# Reading a Nanobody Interface on Enhancer of Rudimentary Homolog

An exposed tryptophan is the landmark of this site. It lies on a helix among acidic side chains, with a lysine further along, a second helix offering a histidine and several leucines, and a nearby loop rich in asparagine. The target is the enhancer of rudimentary homolog from Kickxellaceae, and the binder is a nanobody. The structures and binding effects described here are all computed predictions; none has been measured.

Target sequence: MPHSILLLQRSNKKDSRLYEDFDTPEEALERLIWMFEDRLKALCPTVLNINYSLDDLNRFIDQHKECSLLVLDLGLNAYISHDMAWIKSSIHAHLQRLLLKSKGPNMGIP

Starting design: EVQLVESGGGLVQAGGSLRLSCAASGFSSRIKYSYWYRQAPGKEREWVAAILGRLLKFYADSVKGRFTISRDNSKNTVYLQMNSLKPEDTAVYYCNVDSSATGSPGDDYWGQGTQVTVSS

The tryptophan is the target's Trp34. Its acidic neighbors are Glu30, Glu37 and Asp38, and the lysine is Lys41. The second helix carries His94, Leu95, Leu98 and Leu99, and the loop runs through Asn49, Ile50, Asn51 and Tyr52. Binder residues are numbered sequentially along the chain, not by an antibody scheme.

Each round tests replacements on the best design so far. They are kept only if the prediction ranks the new design higher.

## 1. Tyr33Ser + Leu56Ala

In the binder's CDR1, Tyr33 hydrogen-bonds to the target's Glu30 and packs against Leu98. In CDR2, Leu56 rests on the target's Tyr52 and Leu95. What follows when both side chains are cut down, to serine and alanine?

The pair is predicted to be deleterious. The model finds no reliable placement for either new residue, so there are no new contacts to read. Lost bulk is a plausible cause, since both replacements are much smaller, but the two effects cannot be separated.

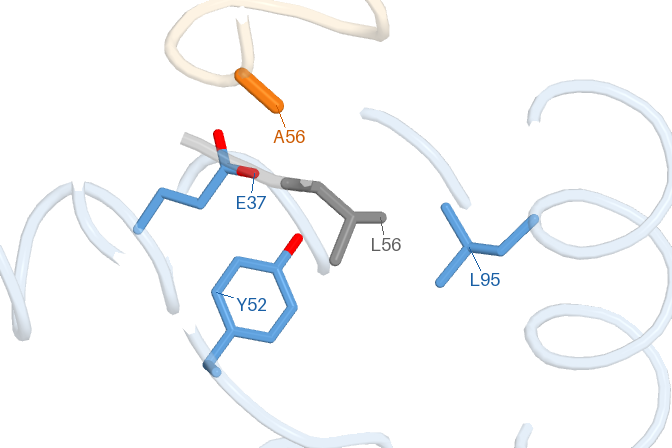
Close-up of Leu56Ala, with the old side chain in gray, the new one in orange and the target's Glu37, Tyr52 and Leu95 in blue. In every panel, a dashed line is a polar contact in that particular model; the text counts only contacts that most of the models share.

## 2. Tyr35Ser + Arg54Ile + Lys57Asn

The side chain of the binder's Tyr35 bonds to the target's backbone at Leu98. Arg54 packs on Trp34 and forms salt bridges with Glu37 and Asp38, while Lys57 hydrogen-bonds to Asn49. Can the interface do without all three of these polar side chains in their present form?

The trio is predicted to be harmful. Again the variant has no trustworthy pose. Isoleucine cannot pair with the target's acids as arginine does, which probably contributes, though the other two replacements may matter as much.

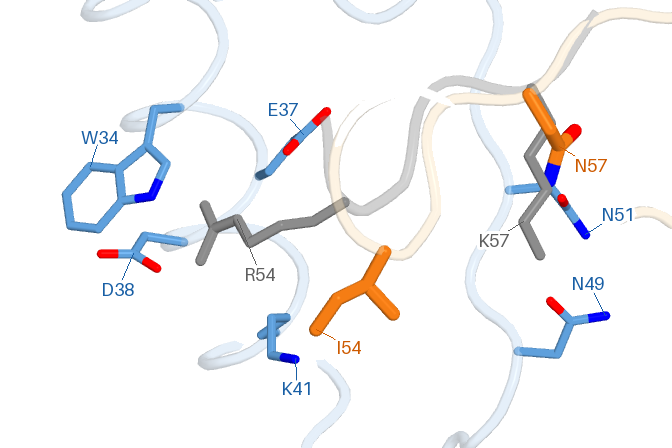
Close-up of Arg54Ile and Lys57Asn, laid onto the earlier design's pose, with the target's Trp34, Glu37, Asp38, Lys41, Asn49 and Asn51.

## 3. Gly53Tyr + Arg54Gln

The binder's Gly53, in CDR2, has no steady contact with the target. Its neighbor Arg54 has the Trp34 packing and acid pairing just described. What does a tyrosine at 53 do, if arginine gives way to uncharged glutamine at the same time?

Together they are predicted to be strongly beneficial, and both are carried forward. Tyr53 now packs among the target's Glu30, Ile33, Trp34 and Leu95 and hydrogen-bonds to Glu30 and His94. Gln54 still lies on Trp34 and Glu37 and hydrogen-bonds to Asp38 and Lys41. Elsewhere, Leu56 and Lys57 gain hydrogen bonds. A likely reason is that tyrosine puts an aromatic, polar side chain where glycine had none, though glutamine's share is unknown.

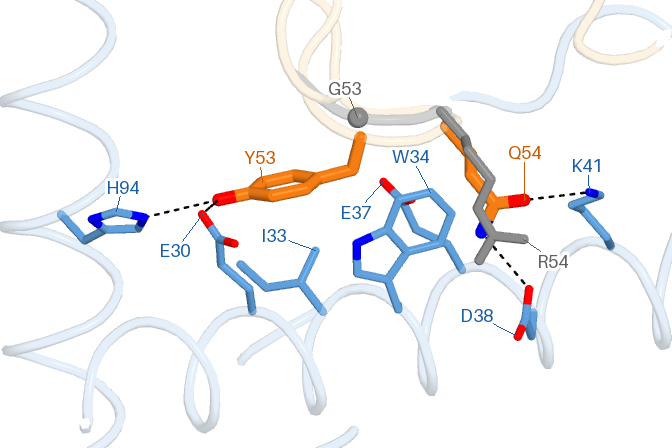
Close-up of Arg54Gln and Gly53Tyr, with the target's Glu30, Ile33, Trp34, Glu37, Asp38, Lys41 and His94.

## 4. Tyr35Lys + Leu55Gly + Phe58Leu

In the best design so far, the binder's Tyr35 bonds to the target's backbone at Leu98 and packs on Ser102. Leu55 packs on Glu37, Leu40, Ile50 and Tyr52, and its backbone bonds to Glu37. Phe58 covers Leu99. Does the site accept a lysine, a glycine and a leucine here?

This combination is predicted to be deleterious. Lys35 keeps the bond at Leu98 and adds one to Ser102, but Gly55 retains only a backbone contact with Tyr52, and Leu58 holds nothing steadily. The whole pose shifts. The loss of greasy surface at 55 and 58 may outweigh what lysine gains.

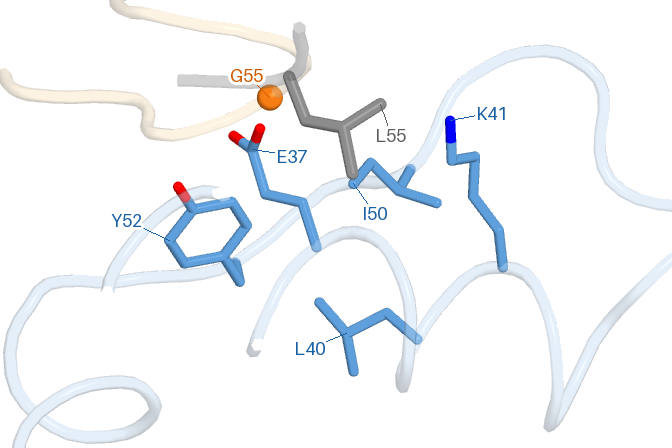
Close-up of Leu55Gly, with the target's Glu37, Leu40, Lys41, Ile50 and Tyr52.

## 5. Ala50Tyr + Leu52Val

The binder's Ala50 sits at the base of CDR2 and only grazes the target's Leu99, while Leu52 packs on Leu98. Would a large aromatic at 50, beside a slightly trimmed residue at 52, improve the fit?

The prediction is strongly harmful. Tyr50 does find new partners, bonding to the target's Ser102 and packing on Ser102 and Gly104, and Val52 stays on Leu98. However, the pose moves, and Leu56 and Lys57 lose hydrogen bonds to Glu37 and Ile50. Tyrosine's bulk in alanine's place may force that movement.

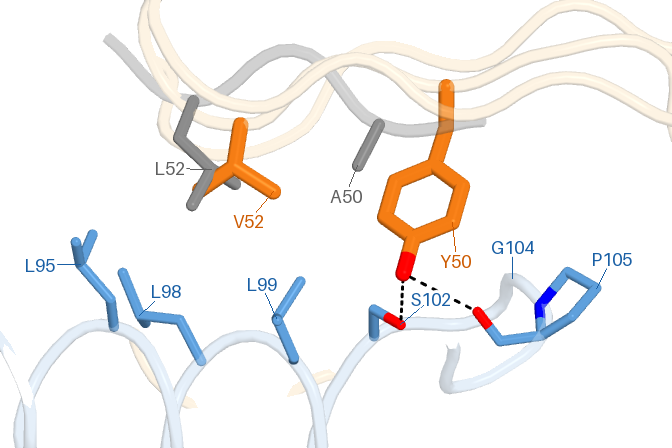
Close-up of Ala50Tyr and Leu52Val, with the target's Leu95, Leu98, Leu99, Ser102, Gly104 and Pro105.

## 6. Tyr33Phe + Tyr53Trp

Both of these binder tyrosines hydrogen-bond to the target's Glu30, and Tyr53 also bonds to His94. Phenylalanine and tryptophan keep the aromatic character. Is that enough?

The pair is predicted to be deleterious. Phe33 still packs on Leu98, and Trp53 still covers Glu30, Ile33 and Trp34 while reaching His94 and Leu98, yet the hydrogen bonds are gone. Packing alone seems not to make up for them, though the round cannot say which tyrosine matters more.

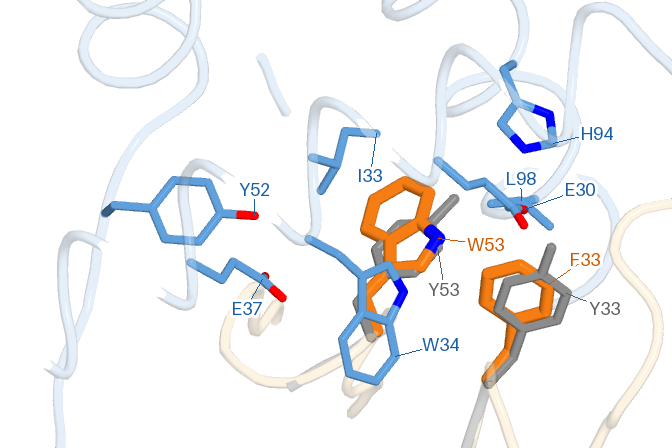
Close-up of Tyr53Trp and Tyr33Phe, with the target's Glu30, Ile33, Trp34, Glu37, Tyr52, His94 and Leu98.

## 7. Ala50Gln + Leu55Phe

Position 50 returns, this time with a slimmer, polar side chain in place of the alanine that grazes Leu99. At 55, phenylalanine replaces the leucine packed over the target's Glu37, Leu40, Ile50 and Tyr52. How does this pair fare?

It is predicted to be neutral, so neither replacement is kept. Gln50 bonds to the target's Ser102. Phe55 keeps its backbone bond to Glu37 and trades Leu40 for Lys41. Leu56 loses its backbone bond to Glu37. Phe55 is still greasy, which probably helps it pass.

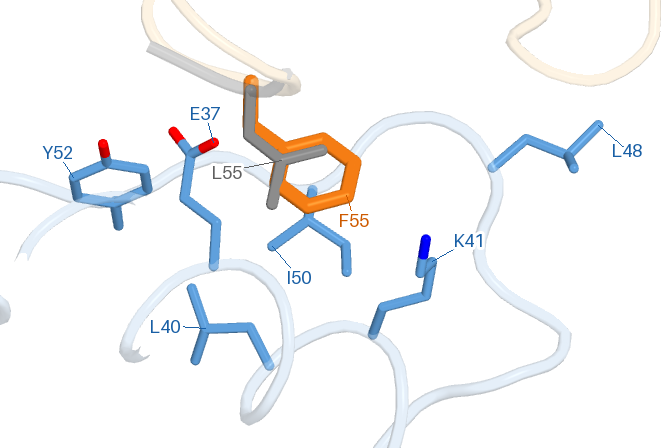
Close-up of Leu55Phe, with the target's Glu37, Leu40, Lys41, Leu48, Ile50 and Tyr52.

## 8. Tyr35Ile + Leu56Ile + Asp108Lys

The binder's Tyr35 bonds to the backbone at Leu98 and packs on Ser102. Leu56 covers the target's Tyr52 and Leu95, with a backbone bond to Glu37. Asp108, in CDR3, lies near the target's Lys101. What if two become isoleucine and the acid becomes a base?

The trio is predicted to be harmful. Ile56 keeps its packing but not its backbone bond, Ile35 scarcely meets Ser102, and Lys108 has no steady contact. The pose shifts too. Isoleucine cannot replace tyrosine's hydrogen bond, which is one likely cost among several.

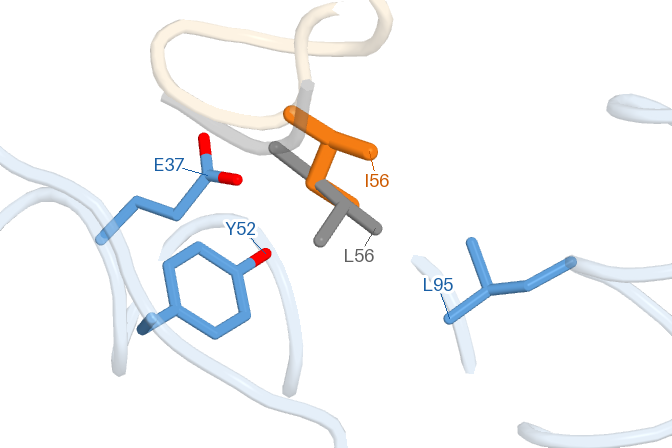
Close-up of Leu56Ile, with the target's Glu37, Tyr52 and Leu95.

## 9. Leu52Val + Tyr53Glu + Leu55Phe

Here the binder's Tyr53, nestled among the target's Glu30, Ile33, Trp34 and Leu95, becomes an acid. Leu52, on Leu98, and Leu55, on the Glu37 and Tyr52 side, change to other greasy residues. Does the patch around Trp34 welcome a negative charge?

The trio is predicted to be strongly deleterious, and the model offers no dependable pose. Glu53 would carry the same charge as nearby Glu30, so repulsion is a reasonable suspicion, but this round alone does not isolate it.

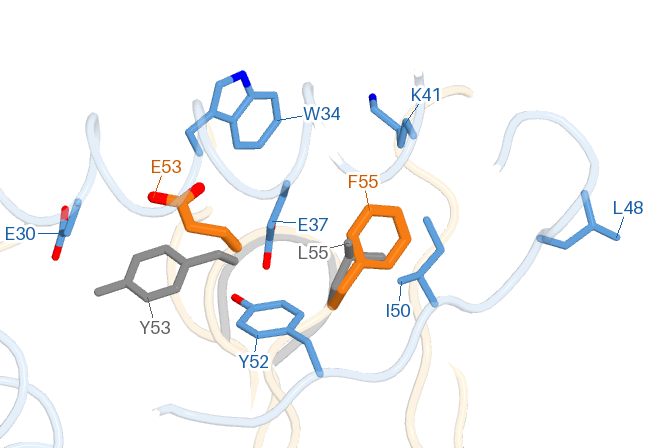
Close-up of Leu55Phe and Tyr53Glu, with the target's Glu30, Trp34, Glu37, Lys41, Leu48, Ile50 and Tyr52.

## 10. Ser34Met + Phe58Tyr + Asp98Asn

The binder's Ser34, in CDR1, makes no steady contact with the target. Phe58 packs on Leu99, and Asp98, in CDR3, just brushes Lys101. Can such quiet positions change the outcome?

They are predicted to be beneficial as a set, and all three are carried forward. Yet their own contacts hardly change: Met34 still touches nothing steadily, Tyr58 stays on Leu99, and Asn98 still brushes Lys101. The differences lie elsewhere. Arg30 now forms a salt bridge with the target's Glu30, Lys32 packs on Glu30, and Tyr33 bonds to His94 instead of Glu30. Tyr53 loses its bond to Glu30. The contacts do not show which replacement is responsible.

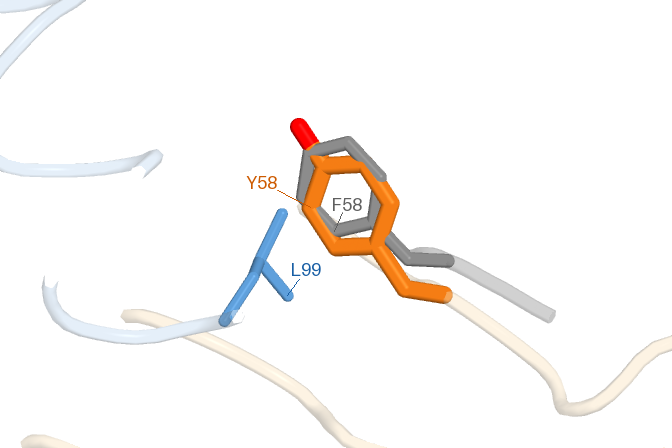
Close-up of Phe58Tyr, with the target's Leu99.

## 11. Lys32Arg + Tyr33Asn + Lys57Pro

In the new best design so far, the binder's Lys32 pairs with the target's Glu30, and Tyr33 bonds to His94 and packs on Leu98. Lys57 hydrogen-bonds to Asn49, Asn51 and the backbone of Ile50. What becomes of these links?

The prediction is strongly harmful. Arg32 keeps the salt bridge, but Asn33 hardly reaches Leu98, and Pro57 merely packs on Asn51. Proline's side chain cannot hydrogen-bond, so the loss at the asparagine-rich loop is a likely contributor, alongside the loss at 33.

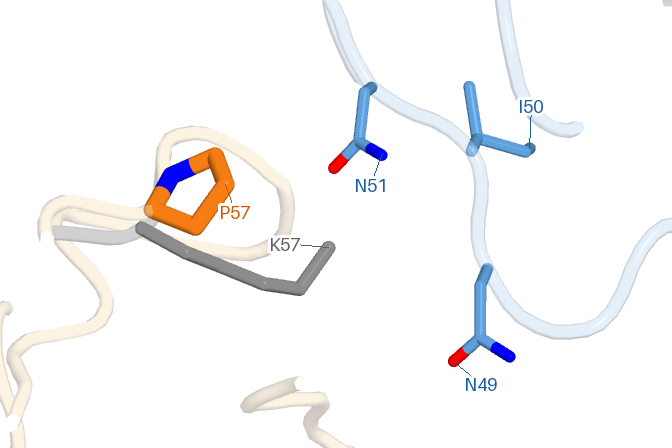
Close-up of Lys57Pro, with the target's Asn49, Ile50 and Asn51.

## 12. Arg30His + Leu56Ala + Tyr58Met

The binder's Arg30 forms a salt bridge with the target's Glu30 and packs on Trp34. Leu56 packs on Tyr52 and Leu95, and Tyr58 on Leu99. Will histidine, alanine and methionine serve instead?

This set is predicted to be strongly deleterious. His30 makes no steady contact. Ala56 has a backbone bond to Glu37 but no packing, while Met58 stays on Leu99. Alanine is probably too small to cover Tyr52 and Leu95, though the loss at 30 may add to the damage.

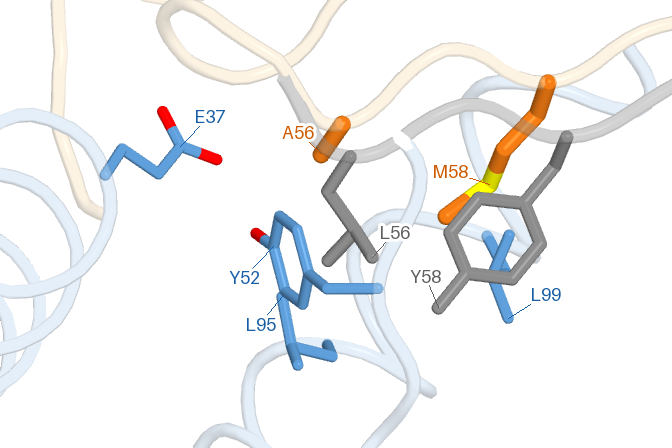
Close-up of Leu56Ala and Tyr58Met, with the target's Glu37, Tyr52, Leu95 and Leu99.

## 13. Tyr53Glu + Tyr58Leu

Glutamate returns at the binder's position 53, where tyrosine packs on the target's Glu30, Ile33 and Trp34. Its companion this time is leucine at 58, replacing the tyrosine on Leu99. Does the different company change the result?

It does not: the pair is predicted to be strongly harmful, again without a reliable pose. Glu53 is the one replacement shared with round 9, which strengthens the inference that a negative charge beside Glu30 is unwelcome. Leu58 could still play a part.

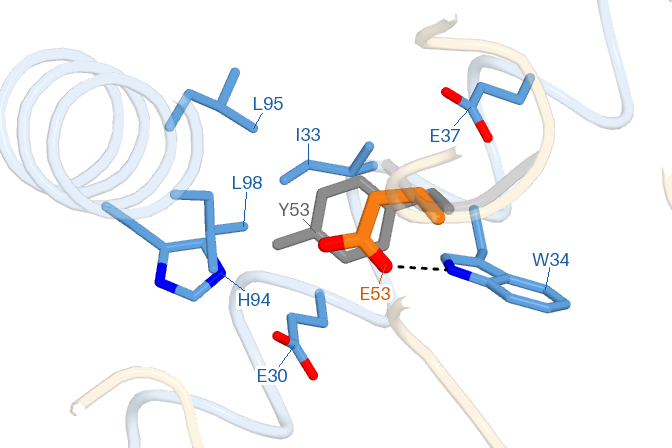
Close-up of Tyr53Glu, with the target's Glu30, Ile33, Trp34, Glu37, His94, Leu95 and Leu98.

## 14. Arg30Val + Leu55Arg + Ser104Glu

Charge is rearranged here. The binder's Arg30, paired with the target's Glu30, becomes valine. Leu55, spread over Glu37, Leu40, Lys41, Ile50 and Tyr52, becomes arginine, and Ser104, which brushes Lys101, becomes glutamate. Is the new arrangement as good?

It is predicted to be deleterious. Val30 and Glu104 hold nothing steadily. Arg55 keeps its backbone bond to Glu37 and its packing on Ile50 and Tyr52, but leaves Leu40 and Lys41. A charged side chain is probably a poor substitute for leucine in this partly greasy pocket.

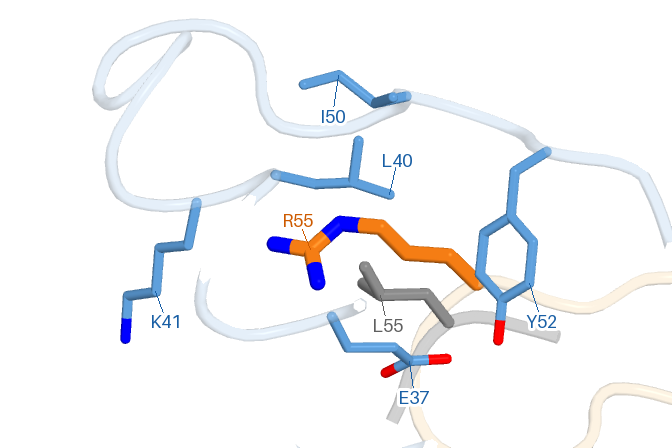
Close-up of Leu55Arg, with the target's Glu37, Leu40, Lys41, Ile50 and Tyr52.

## 15. Tyr53Ser + Leu56Ile

How much depends on the aromatic ring at the binder's position 53, which lies on the target's Glu30, Ile33 and Trp34? Serine removes it, while isoleucine takes over from Leu56 on Tyr52 and Leu95.

The pair is predicted to be harmless, and it is not carried forward. Ser53 hydrogen-bonds to Glu37, and Ile56 keeps both packing partners. Tyr33 turns to Glu30, although Arg30 loses its salt bridge there. Serine is small but uncharged, which may explain why it is tolerated where glutamate is not.

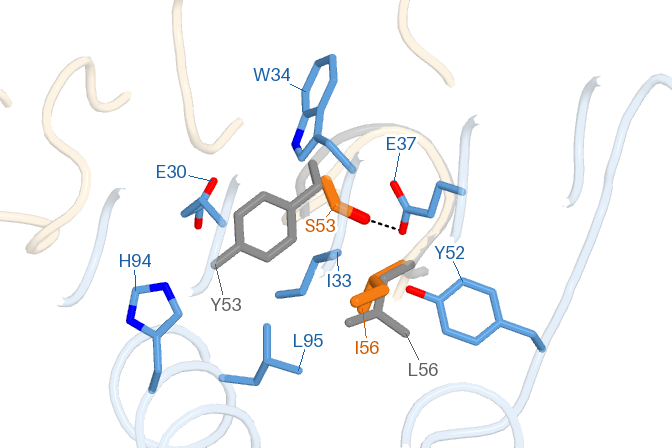
Close-up of Tyr53Ser and Leu56Ile, with the target's Glu30, Ile33, Trp34, Glu37, Tyr52, His94 and Leu95.

## 16. Ala101Lys + Gly103Tyr

In CDR3, the binder's Ala101 packs on the target's Glu26 and Glu27, and its backbone bonds to His94. The backbone of Gly103 bonds to the target's Lys101. What do two larger side chains add?

On balance, nothing: the pair is predicted to be neutral and is set aside. The binder's new Lys101 forms salt bridges with the target's Asp23 and Glu27, and Tyr103 packs on the target's Leu98 and Lys101. Both former backbone bonds disappear, as does Arg30's salt bridge. Gains and losses may simply cancel.

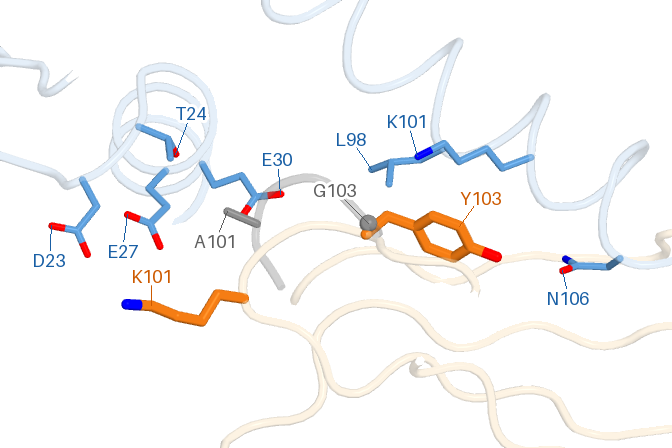
Close-up of Ala101Lys and Gly103Tyr, with the target's Asp23, Thr24, Glu27, Glu30, Leu98, Lys101 and Asn106.

## 17. Leu55Ile + Tyr58Trp + Thr102His

The binder's Leu55 packs widely and bonds through its backbone to the target's Glu37. Tyr58 packs on Leu99, and Thr102 on Glu26. Can a branched residue, a larger aromatic and a histidine take their places?

The trio is predicted to be strongly harmful. Ile55 keeps every packing partner but loses the backbone bond. Trp58 gains contacts with Met107 and Gly108, whereas His102 has none that last. The pose shifts, and Lys57 loses its bond to the backbone of Ile50. Tryptophan's extra bulk may drive the shift, but that is uncertain.

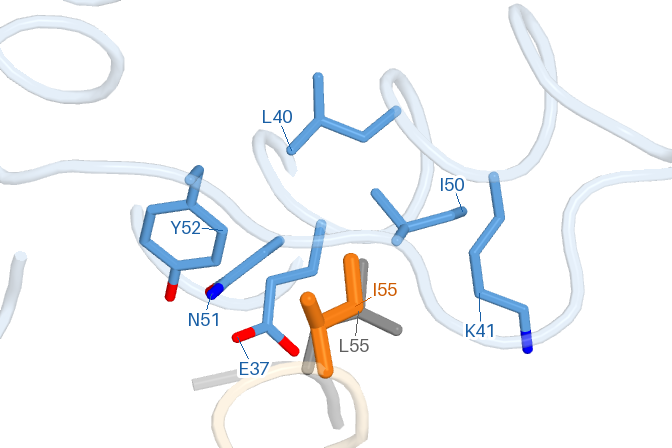
Close-up of Leu55Ile, with the target's Glu37, Leu40, Lys41, Ile50, Asn51 and Tyr52.

## 18. Gln54Arg + Tyr58Phe + Ala101Ile

Arginine comes back at the binder's position 54, where glutamine packs on the target's Trp34 and Glu37 and bonds to Asp38 and Lys41. Phenylalanine returns at 58, over Leu99, and isoleucine replaces Ala101 near Glu26 and Glu27. Does restoring the charge help now?

The set is predicted to be neutral, and the best design so far stands. Arg54 forms salt bridges with Glu37 and Asp38 but lies close to Lys41, which has the same charge. Phe58 stays on Leu99, and Ile101 packs on Glu26, Glu27 and Glu30. Attraction to the acids may be offset by repulsion from Lys41.

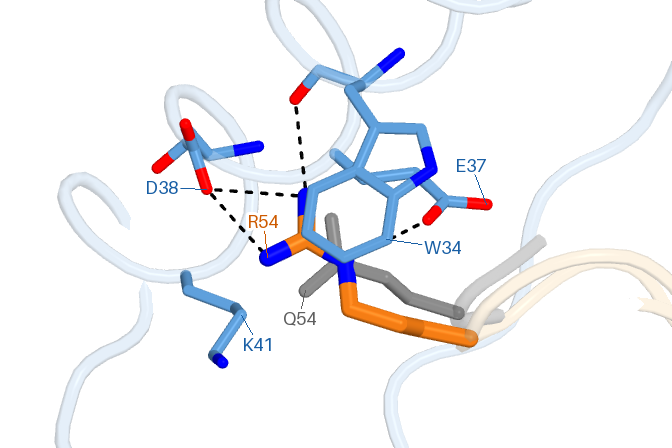
Close-up of Gln54Arg, with the target's Trp34, Glu37, Asp38 and Lys41.

## The best design overall

The best design is the one reached in round 10, predicted to be far better than the start. It carries Ser34Met, Gly53Tyr, Arg54Gln, Phe58Tyr and Asp98Asn.

Final design: EVQLVESGGGLVQAGGSLRLSCAASGFSSRIKYMYWYRQAPGKEREWVAAILYQLLKYYADSVKGRFTISRDNSKNTVYLQMNSLKPEDTAVYYCNVNSSATGSPGDDYWGQGTQVTVSS

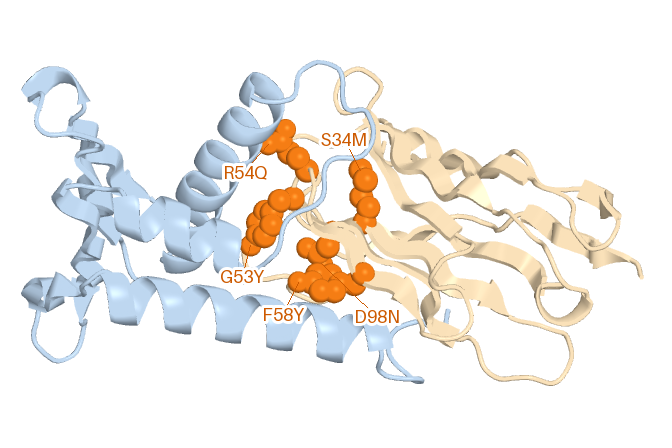
The whole final complex, with the target in pale blue, the binder in pale orange and the side chains that differ from the start as orange spheres.

## What this target wants from a binder

The predictions favor a CDR2 that does most of the work. Position 53, facing the target's Glu30 and Trp34, suits tyrosine, which arrived with the largest gain. Serine also passes, but glutamate fails in both combinations tried, so acids are best avoided there. Position 54 needs a polar side chain that can reach Glu37 and Asp38; glutamine and arginine both serve.

Positions 55 and 56 call for greasy side chains over Ile50, Tyr52 and Leu95. Leucine is the safest choice at both. Phenylalanine at 55 and isoleucine at 56 each pass in one combination and fail in another, while glycine or arginine at 55 and alanine at 56 appear only in losing sets. Lysine at 57 suits the asparagine-rich loop, where asparagine and proline both accompany losses. Position 58 favors tyrosine or phenylalanine against Leu99. At 52, leucine is preferred, since valine appears only in strongly harmful sets. At 50, glutamine passes, but tyrosine came with a strong loss.

In CDR1, tyrosines at 33 and 35 are worth keeping, as every set that changes either one is predicted to be worse. Basic residues at 30 and 32 suit Glu30, although Arg30's salt bridge disappears in several neutral variants and so may not be essential. In CDR3, position 101 is tolerant, accepting alanine, lysine or isoleucine.

Most of these replacements were tested in company, so the lessons for single positions remain inferences. The firmest is to keep negative charge away from Glu30, and the next is to keep greasy cover over Tyr52 and Leu95.